A binder to this site on a nucleotide modification associated domain-containing protein faces a mixed chemical problem. Acidic and basic side chains lie close together on helices and loops, interspersed with aromatic and aliphatic groups, so covering the nonpolar surface also means drawing water away from charges. All structures and outcomes described here come from computation, not measurement.

Target sequence: MRESIKVLQECAEIQDKKSRDYQNPNSRIKQNDYYPRGVMSIMELINTKNIRLWSVLEAMENDPNYEPNFESVEDSLKDMINYASFAVAYCRGKIDGQDTNRDFLNREKKNENRTDG

Starting binder, a 122-residue nanobody: QVQLVESGGGLVQAGASLRLSCAASGSISDSLDYIMGWYRQAPGKQRELVAAIFSANGETNYADSVKGRFTISRDRAKNMVYLQMNSLKPEDTAVYYCNFESLDLTSPSDSWGQGTQVTVSS

The predicted pose of the binder on its target:
């Protein structure tokens, strides 16, 4: 099996483990609670990981004695993969708690019959 | 891990204000991506989001039912999160819980406080 496919399987296991942590019957945290601006909120989460990763890469480039935590680099990349998969699910209207009367940016959809007259 | 203690609840009349406080302690780091916020639970109902604030950019999220009346804020130096609740209504009656949630999916962590009761009489 290709190593990149093994990484995707690891990402899937991360999502499955996170899902099991919501076993409290008196708590209803919905994944949509984290995405007030829909896909834009997910993209900001991805961007936070990207900025931190670039900071590590630039430190490596500029200091030959810099010793990065490579496990932390992998974790950031896996988080970005998983958040990208959540963005795809959001585009499909399949994020837990998502209001399907709202668009990809979590704004109320206008009726299809919007016209000038 | 992260420990949360709420305070500031009480019994008030409709139209009044309250300010809830959440003191956070433990393994919080400025480099950690996380959300802190408030959820509430009325008797016989599921816990629902009230307000949240993101660590990285300070962005906020509010339930539609509280927009314009409630304000979440953070004091990073004291590890405090506040919920200013104005124009309180009887439907705001609930136990209010402070929440911490890590956004690092590979190191998941969440914490809840014990809750503080808010009761709004008509």
């Amino acid at each position: 099996m290709r190593e990149s496919i093994k990484v995707l399987q690891e990402c899937a296991e991360i999502q499955d483990k996170k899902s099991r942590d919501y076993q409290n019957p008196n708590s209803r945290i919905k994944q949509n609670d984290y995405y007030p601006r829909g896909v834009m909120s997910i993209m900001e989460l991805i961007n936070t990981k990207n900025i931190r990763l670039w900071s590590v890469l630039e430190a490596m480039e500029n200091d030959p004695n810099y010793e990065p935590n490579f496990e932390s680099v992998e974790d950031s990349l896996k988080d970005m993969i998983n958040y990208a998969s959540f963005a795809v699910a959001y585009c499909r209207g399949k994020i837990d708690g998502q209001d399907t009367n709202r668009d990809f940016l979590n704004r109320e959809k206008k009726n299809e019959n919007r016209t000038d007259g | 891990q992260v420990q949360l203690v709420e305070s500031g609840g009480g019994l008030v009349q409709a139209g009044a204000s309250l300010r809830l406080s959440c003191a956070a302690s433990g393994s919080i780091s400025d480099s950690l991506d996380y959300i802190m916020g408030w959820y509430r639970q009325a008797p016989g109902k599921q816990r629902e989001l009230v307000a949240a604030i993101f660590s990285a950019n300070g962005e906020t999220n509010y339930a539609d039912s509280v927009k314009g009346r409630f304000t979440i804020s953070r004091d990073r130096a004291k590890n405090m999160v506040y919920l200013q609740m104005n124009s309180l209504k009887p439907e705001d009656t609930a136990v209010y819980y402070c929440n911490f949630e890590s956004l690092d999916l590979t190191s998941p962590s969440d914490s809840w406080g014990q809750g503080t009761q808010v009761t709004v009489s008509s």

Numbering is sequential along each chain and follows no antibody scheme. In the starting model, CDR1 lies by target Tyr34, Thr48, Lys49 and Arg52, CDR2 by target Pro36 and Arg37, and CDR3 along the helical stretch from target Asp75 to Phe86. Each round edits the parent sequence, meaning the best design so far.

## Round 1: I35Y/T106H

I35Y/T106H is expected to leave the strength of the complex about unchanged. Binder Tyr35 keeps the isoleucine's contact with target Tyr34 and adds a hydrogen bond to its backbone. Binder His106 still meets target Asp75 and Asp79 but leaves Ile14. Meanwhile, binder Phe54 loses target Tyr34 and Pro36, and binder Glu101 loses its salt bridge to target Lys18. Gains and losses may cancel, and neither edit is kept.

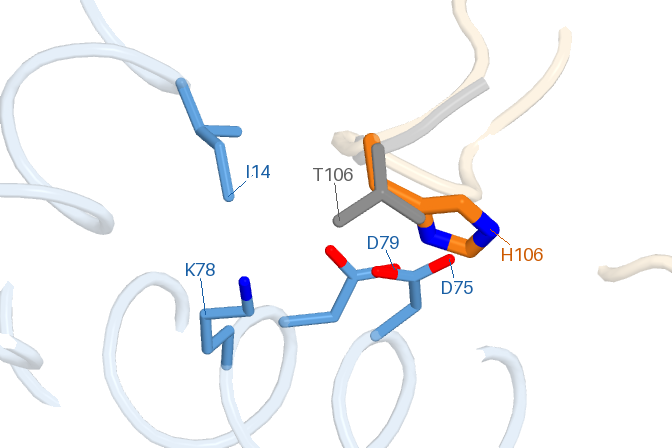
T106H beside target Ile14, Asp75, Lys78 and Asp79, with the old side chain gray, the new one orange and target residues blue. In every panel, a dashed line is a polar contact in that particular model; only those that persist from model to model count as bonds in the text.

## Round 2: S31E/L32P/D104S

The S31E/L32P/D104S variant is predicted to bind far less tightly than the parent sequence and is discarded. It cannot be placed reliably on the target, so only the old contacts offer clues. Serine removes the charge that pairs binder Asp104 with target Lys49, and proline may distort CDR1 where the Ser31 backbone hydrogen-bonds to target Arg52.

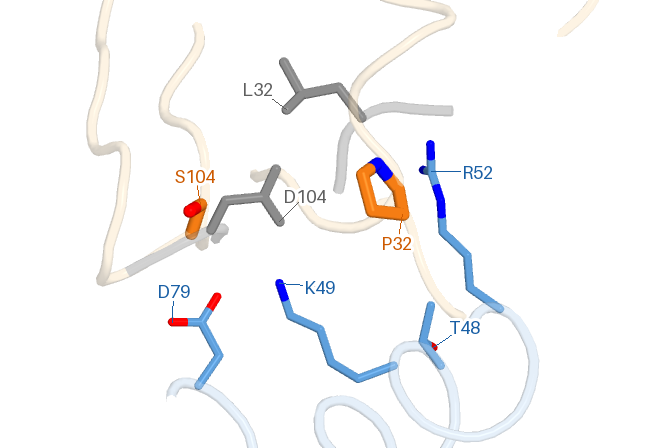
D104S and L32P with target Thr48, Lys49, Arg52 and Asp79.

## Round 3: S31L/D104S/T106Y

The S31L/D104S/T106Y variant seems, as modelled, to bind far less strongly and is not retained. Its position on the target is uncertain. The acidic partner of target Lys49 is again removed, and tyrosine may be too bulky where binder Thr106 fits against target Ile14 and Asp75.

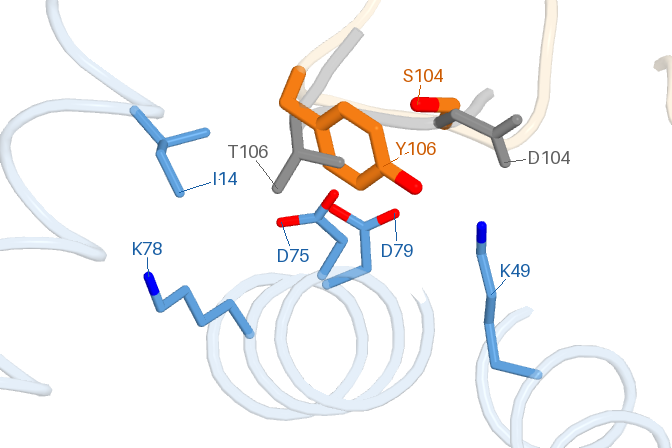
T106Y and D104S with target Ile14, Lys49, Asp75 and Asp79.

## Round 4: I35Y/S102L

For I35Y/S102L, the computed reading is a large loss in affinity, with no dependable binding geometry. In the parent sequence, which stands, binder Ile35 rests on target Tyr34 and binder Ser102 only grazes target Lys18. Since I35Y is tolerated in round 1, suspicion falls on the larger Leu102 disturbing CDR3, although that edit is not tested alone.

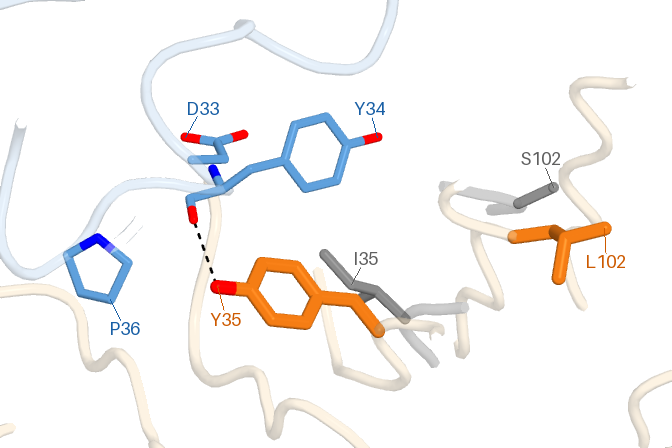
I35Y and S102L with target Asp33, Tyr34 and Pro36.

## Round 5: E59L/L105I/T106N

E59L/L105I/T106N is expected to weaken the complex greatly and is dropped. The new contacts cannot be assigned, but leucine cannot replace the salt bridge from binder Glu59 to target Arg37. Binder Leu105 normally nestles among target Asp79, Asn82, Tyr83 and Phe86, a fit that β-branched isoleucine may spoil. The neighbouring asparagine also lacks threonine's methyl group.

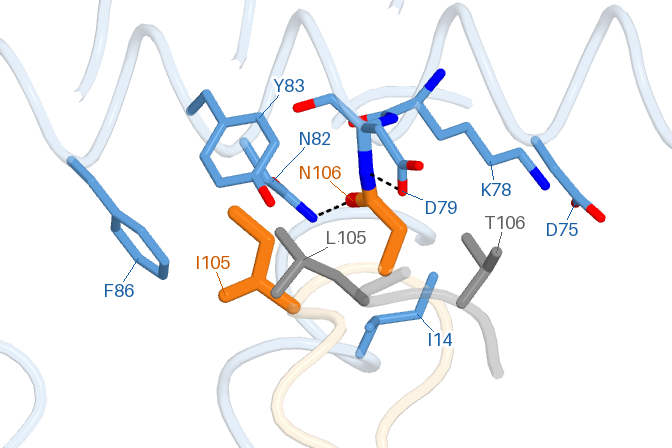
L105I and T106N with target Ile14, Asp75, Asp79, Asn82, Tyr83 and Phe86.

## Round 6: S31F/E59D/D110E

The S31F/E59D/D110E variant is predicted to bind more tightly and becomes the parent sequence. Binder Asp59 holds the salt bridge to target Arg37 with a shorter, less flexible side chain, and binder Glu110 now brushes target Asp21, Tyr22 and Ile29. Binder Phe31 makes no lasting contact. Target Arg52 loses its polar links to binder residues 31 and 33 and lies against binder Leu32 instead, while binder Glu101 gains contact with target Tyr22. No single edit can be credited.

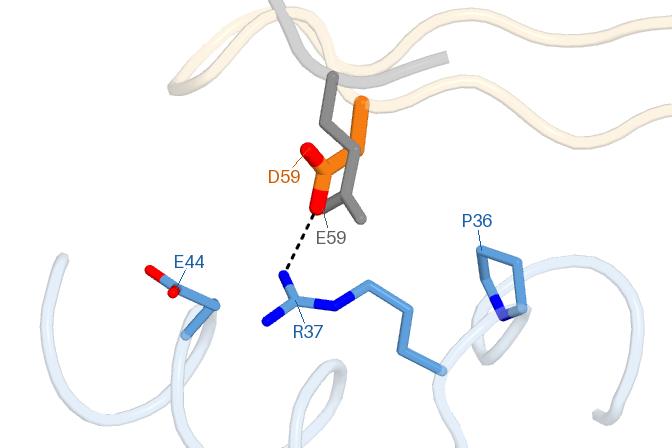
E59D with target Pro36, Arg37 and Glu44.

## Round 7: D33E/S102Y

The D33E/S102Y variant appears in the prediction to bind far less strongly than the parent sequence and is set aside. Binder Glu33 hydrogen-bonds to target Thr48 but loses the aspartate's salt bridge to Lys49, suggesting that reach matters as well as charge. Binder Tyr102 gives up the serine's backbone hydrogen bond to target Lys18 and finds no steady partner. The backbone bond from binder Thr106 to target Asp79 also disappears, as does the contact of binder Leu103 with target Leu45.

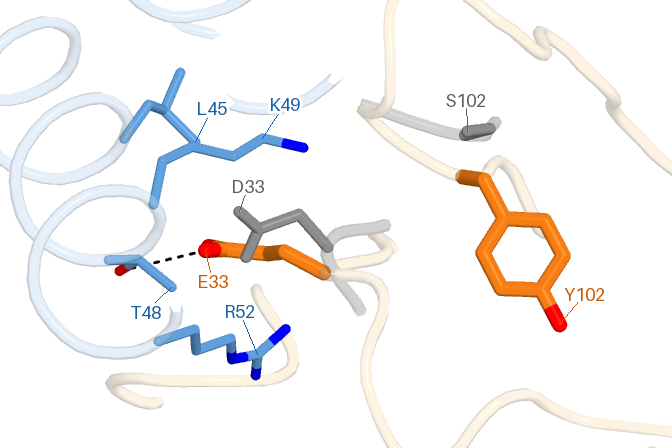
D33E and S102Y with target Leu45, Thr48, Lys49 and Arg52.

## Round 8: D59A/L103G/L105F

D59A/L103G/L105F reads as a large predicted loss in affinity and is not kept. No trustworthy arrangement emerges. Alanine removes the charge facing target Arg37, and glycine removes the binder side chain lying on target Tyr34 and Leu45, probably loosening CDR3 too. Phenylalanine may crowd the space that binder Leu105 occupies beside target Tyr83 and Phe86.

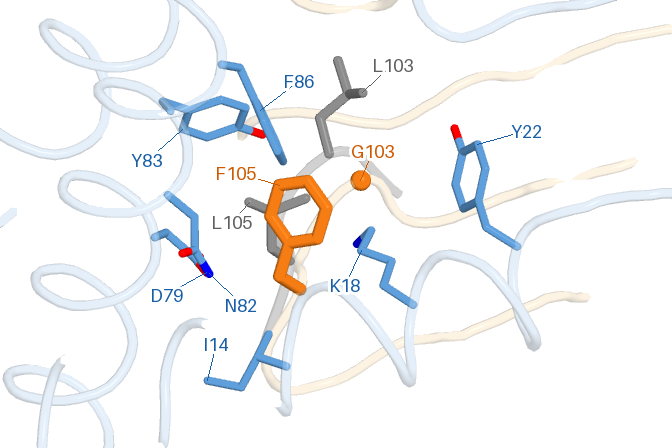
L105F and L103G with target Lys18, Asp79, Tyr83 and Phe86.

## Round 9: D33F/L103F

D33F/L103F is expected to weaken the complex severely, so the parent sequence stands. The model leaves the binder's placement unresolved. A ring in place of binder Asp33 deprives target Lys49 of a counter-charge, while one in place of binder Leu103 may fit poorly against target Tyr34 and Leu45.

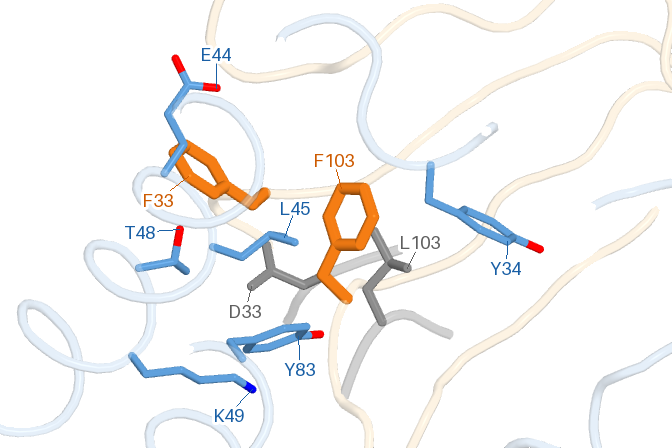
L103F and D33F with target Tyr34, Leu45, Thr48, Lys49 and Tyr83.

## Round 10: D33E/D104S/T106A

The D33E/D104S/T106A variant is predicted to bind much less tightly and is discarded. With no reliable structure, the explanation is an inference: binder Asp33 and Asp104 both pair with target Lys49, and both are altered here. Alanine also trims the side chain that meets target Asp75.

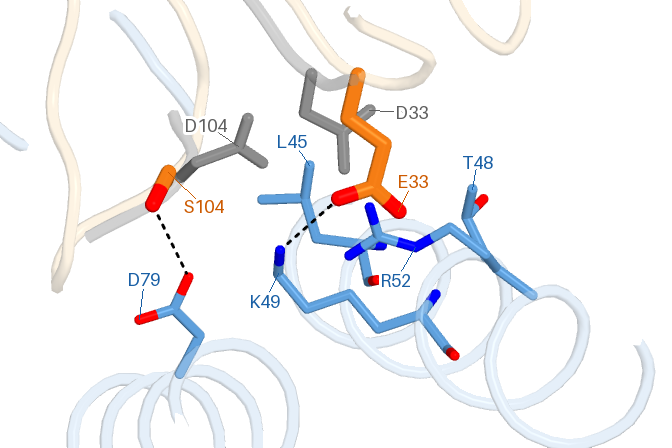
D33E and D104S with target Thr48, Lys49, Arg52 and Asp79.

## Round 11: D59G/T106S

The D59G/T106S variant seems, by computation, to bind far less strongly and is not carried forward. Its contacts are uncertain. Glycine abolishes the salt bridge to target Arg37 and may make CDR2 more mobile. Serine keeps the hydroxyl of binder Thr106 but lacks its methyl branch, which may help seat CDR3 against target Asp75.

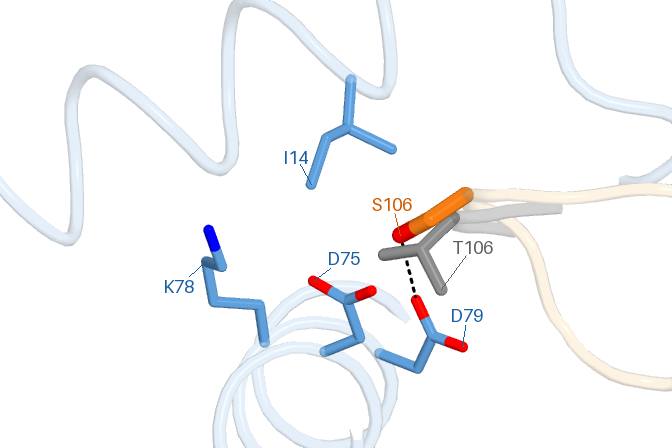
T106S with target Ile14, Asp75, Lys78 and Asp79.

## Round 12: N57G/E101K

For N57G/E101K, the prediction points to a large loss in affinity, and neither edit is kept. Binder Glu101 forms a salt bridge with target Lys18 and a hydrogen bond with Tyr22. Lysine loses both and, while still touching target Tyr34, brings positive charge near Lys18. Binder Tyr39 also loses its hydrogen bond to target Asp33. Repulsion is a plausible cause, since binder residue 57 gives up only a marginal contact with target Glu44.

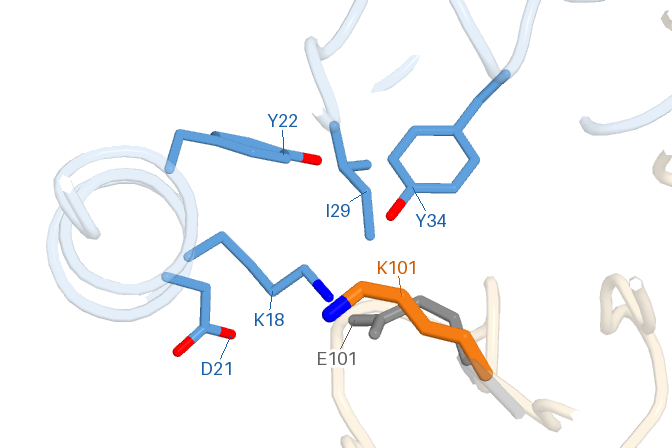
E101K with target Lys18, Asp21, Tyr22, Ile29 and Tyr34.

## Round 13: N99I/E101I

N99I/E101I is expected to strengthen the complex, and both edits enter the parent sequence. Binder Ile101 trades the polar bonds to target Lys18 and Tyr22 for nonpolar contact with Ile29, while staying against Tyr34. Binder Ile99 has no persistent contact, where asparagine skimmed target Ile29. In CDR1, Leu32 gains target Lys49, and binder Asp33 gains target Leu45 and a hydrogen bond to Thr48. Added burial and a closer CDR1 fit may outweigh the lost salt bridge.

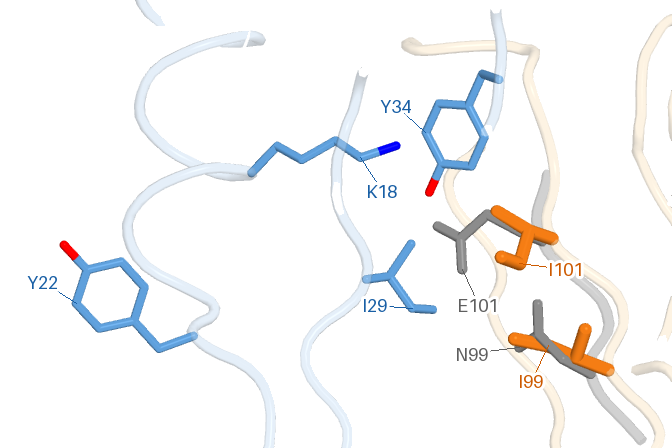
E101I and N99I with target Lys18, Tyr22, Ile29 and Tyr34.

## Round 14: N61V/I99V/I101N

The N61V/I99V/I101N variant is predicted to bind about as tightly as the parent sequence, which is retained. Binder Val61 stays on target Pro36 but cannot make the asparagine's hydrogen bond to the target Asp33 backbone. Binder Asn101 keeps target Ile29 and Tyr34 and adds a hydrogen bond to the latter, while binder Val99 just reaches Ile29. Binder Asp33 regains its salt bridge to target Arg52 as CDR1 sheds some packing. These exchanges appear to balance.

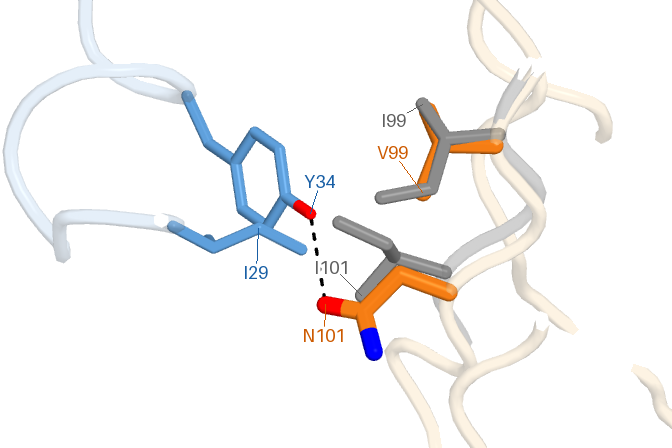
I101N and I99V with target Ile29 and Tyr34.

## Round 15: D33Q/N57S/T106L

The D33Q/N57S/T106L variant appears, as modelled, to bind much less strongly and is dropped. It adopts no well-defined position. Neutral glutamine cannot reproduce the salt bridge from binder Asp33 to target Lys49, and leucine puts a larger hydrophobic group by target Asp75. Binder Asn57 is only at the fringe of target Arg37 and Glu44, so its replacement may matter less.

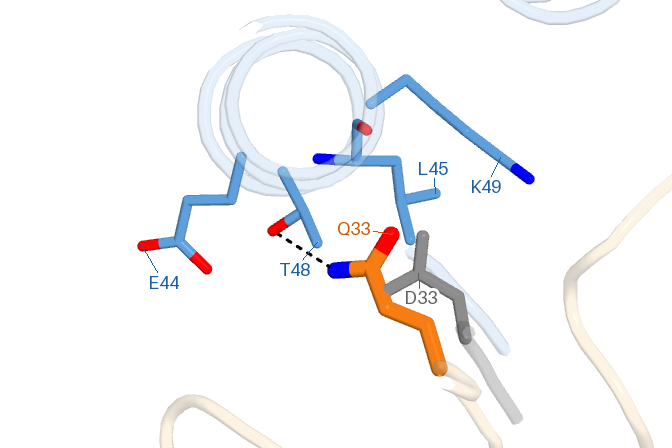
D33Q with target Glu44, Leu45, Thr48 and Lys49.

## Round 16: I35M/F54L/I101E

I35M/F54L/I101E reads as a predicted gain in affinity and is adopted. Binder Glu101 recovers the salt bridge to target Lys18 and leaves target Ile29, which binder Ile99 now covers. Binder Met35 preserves contact with target Tyr34, whereas binder Leu54 releases that ring and keeps target Pro36. Binder Asp59 also lies closer along target Arg37. Combining charge pairing with nonpolar cover may explain the gain, but the edits are not separated.

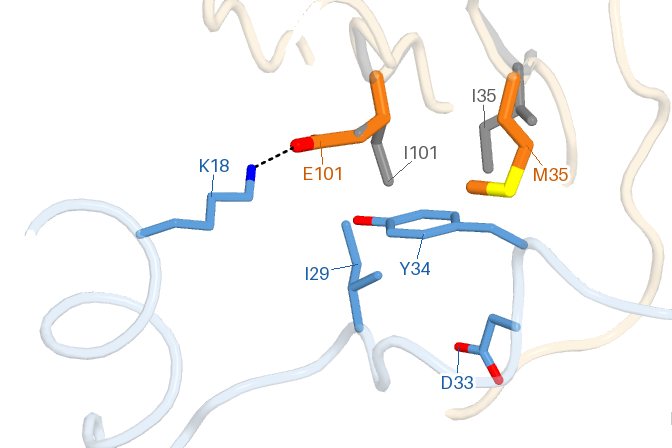
I101E and I35M with target Lys18, Ile29, Asp33 and Tyr34.

## The resulting design

The round 16 variant is the best overall and is predicted to bind far more strongly than the starting nanobody. Its net edits are S31F/I35M/F54L/E59D/N99I/D110E, with position 101 back at glutamate.

Final sequence: QVQLVESGGGLVQAGASLRLSCAASGSISDFLDYMMGWYRQAPGKQRELVAAILSANGDTNYADSVKGRFTISRDRAKNMVYLQMNSLKPEDTAVYYCIFESLDLTSPSESWGQGTQVTVSS

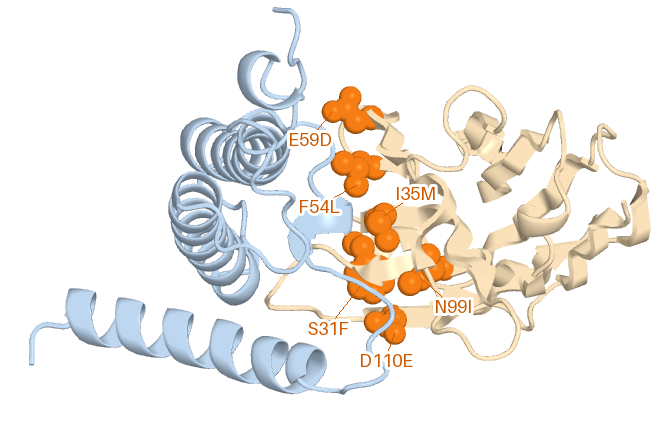
The whole final complex, with the target pale blue, the binder pale orange and side chains that differ from the start as orange spheres.

## What the predictions favor

The predictions favor acidic binder residues opposite the target's basic ones: Asp33 and Asp104 at target Lys49, and an acid at position 59 for target Arg37. Binder position 101 is more permissive. Glutamate, isoleucine and asparagine all occur in competitive designs, and the best pairs Glu101 with Ile99.

Medium-sized side chains are favored for close packing. Binder Leu103 covers target Tyr34 and Leu45, binder Leu105 sits against target Tyr83 and Phe86, and binder Thr106 meets target Ile14 and Asp75. The backbone of this CDR3 segment hydrogen-bonds to target Asp79 and Tyr83. Binder Met35, Leu54 and Asn61 cover the patch around target Tyr34 and Pro36, while framework Tyr39 and Trp112 lie on target Ile29.

The predictions disfavor variants that remove the acids at binder positions 33, 59 or 104, lengthen Asp33, put positive charge at 101, enlarge Ser102, or replace Leu103 or Leu105. Of the replacements for Thr106, only histidine appears in a variant that keeps pace with its parent sequence. Because every round combines edits, these preferences remain inferences about individual positions.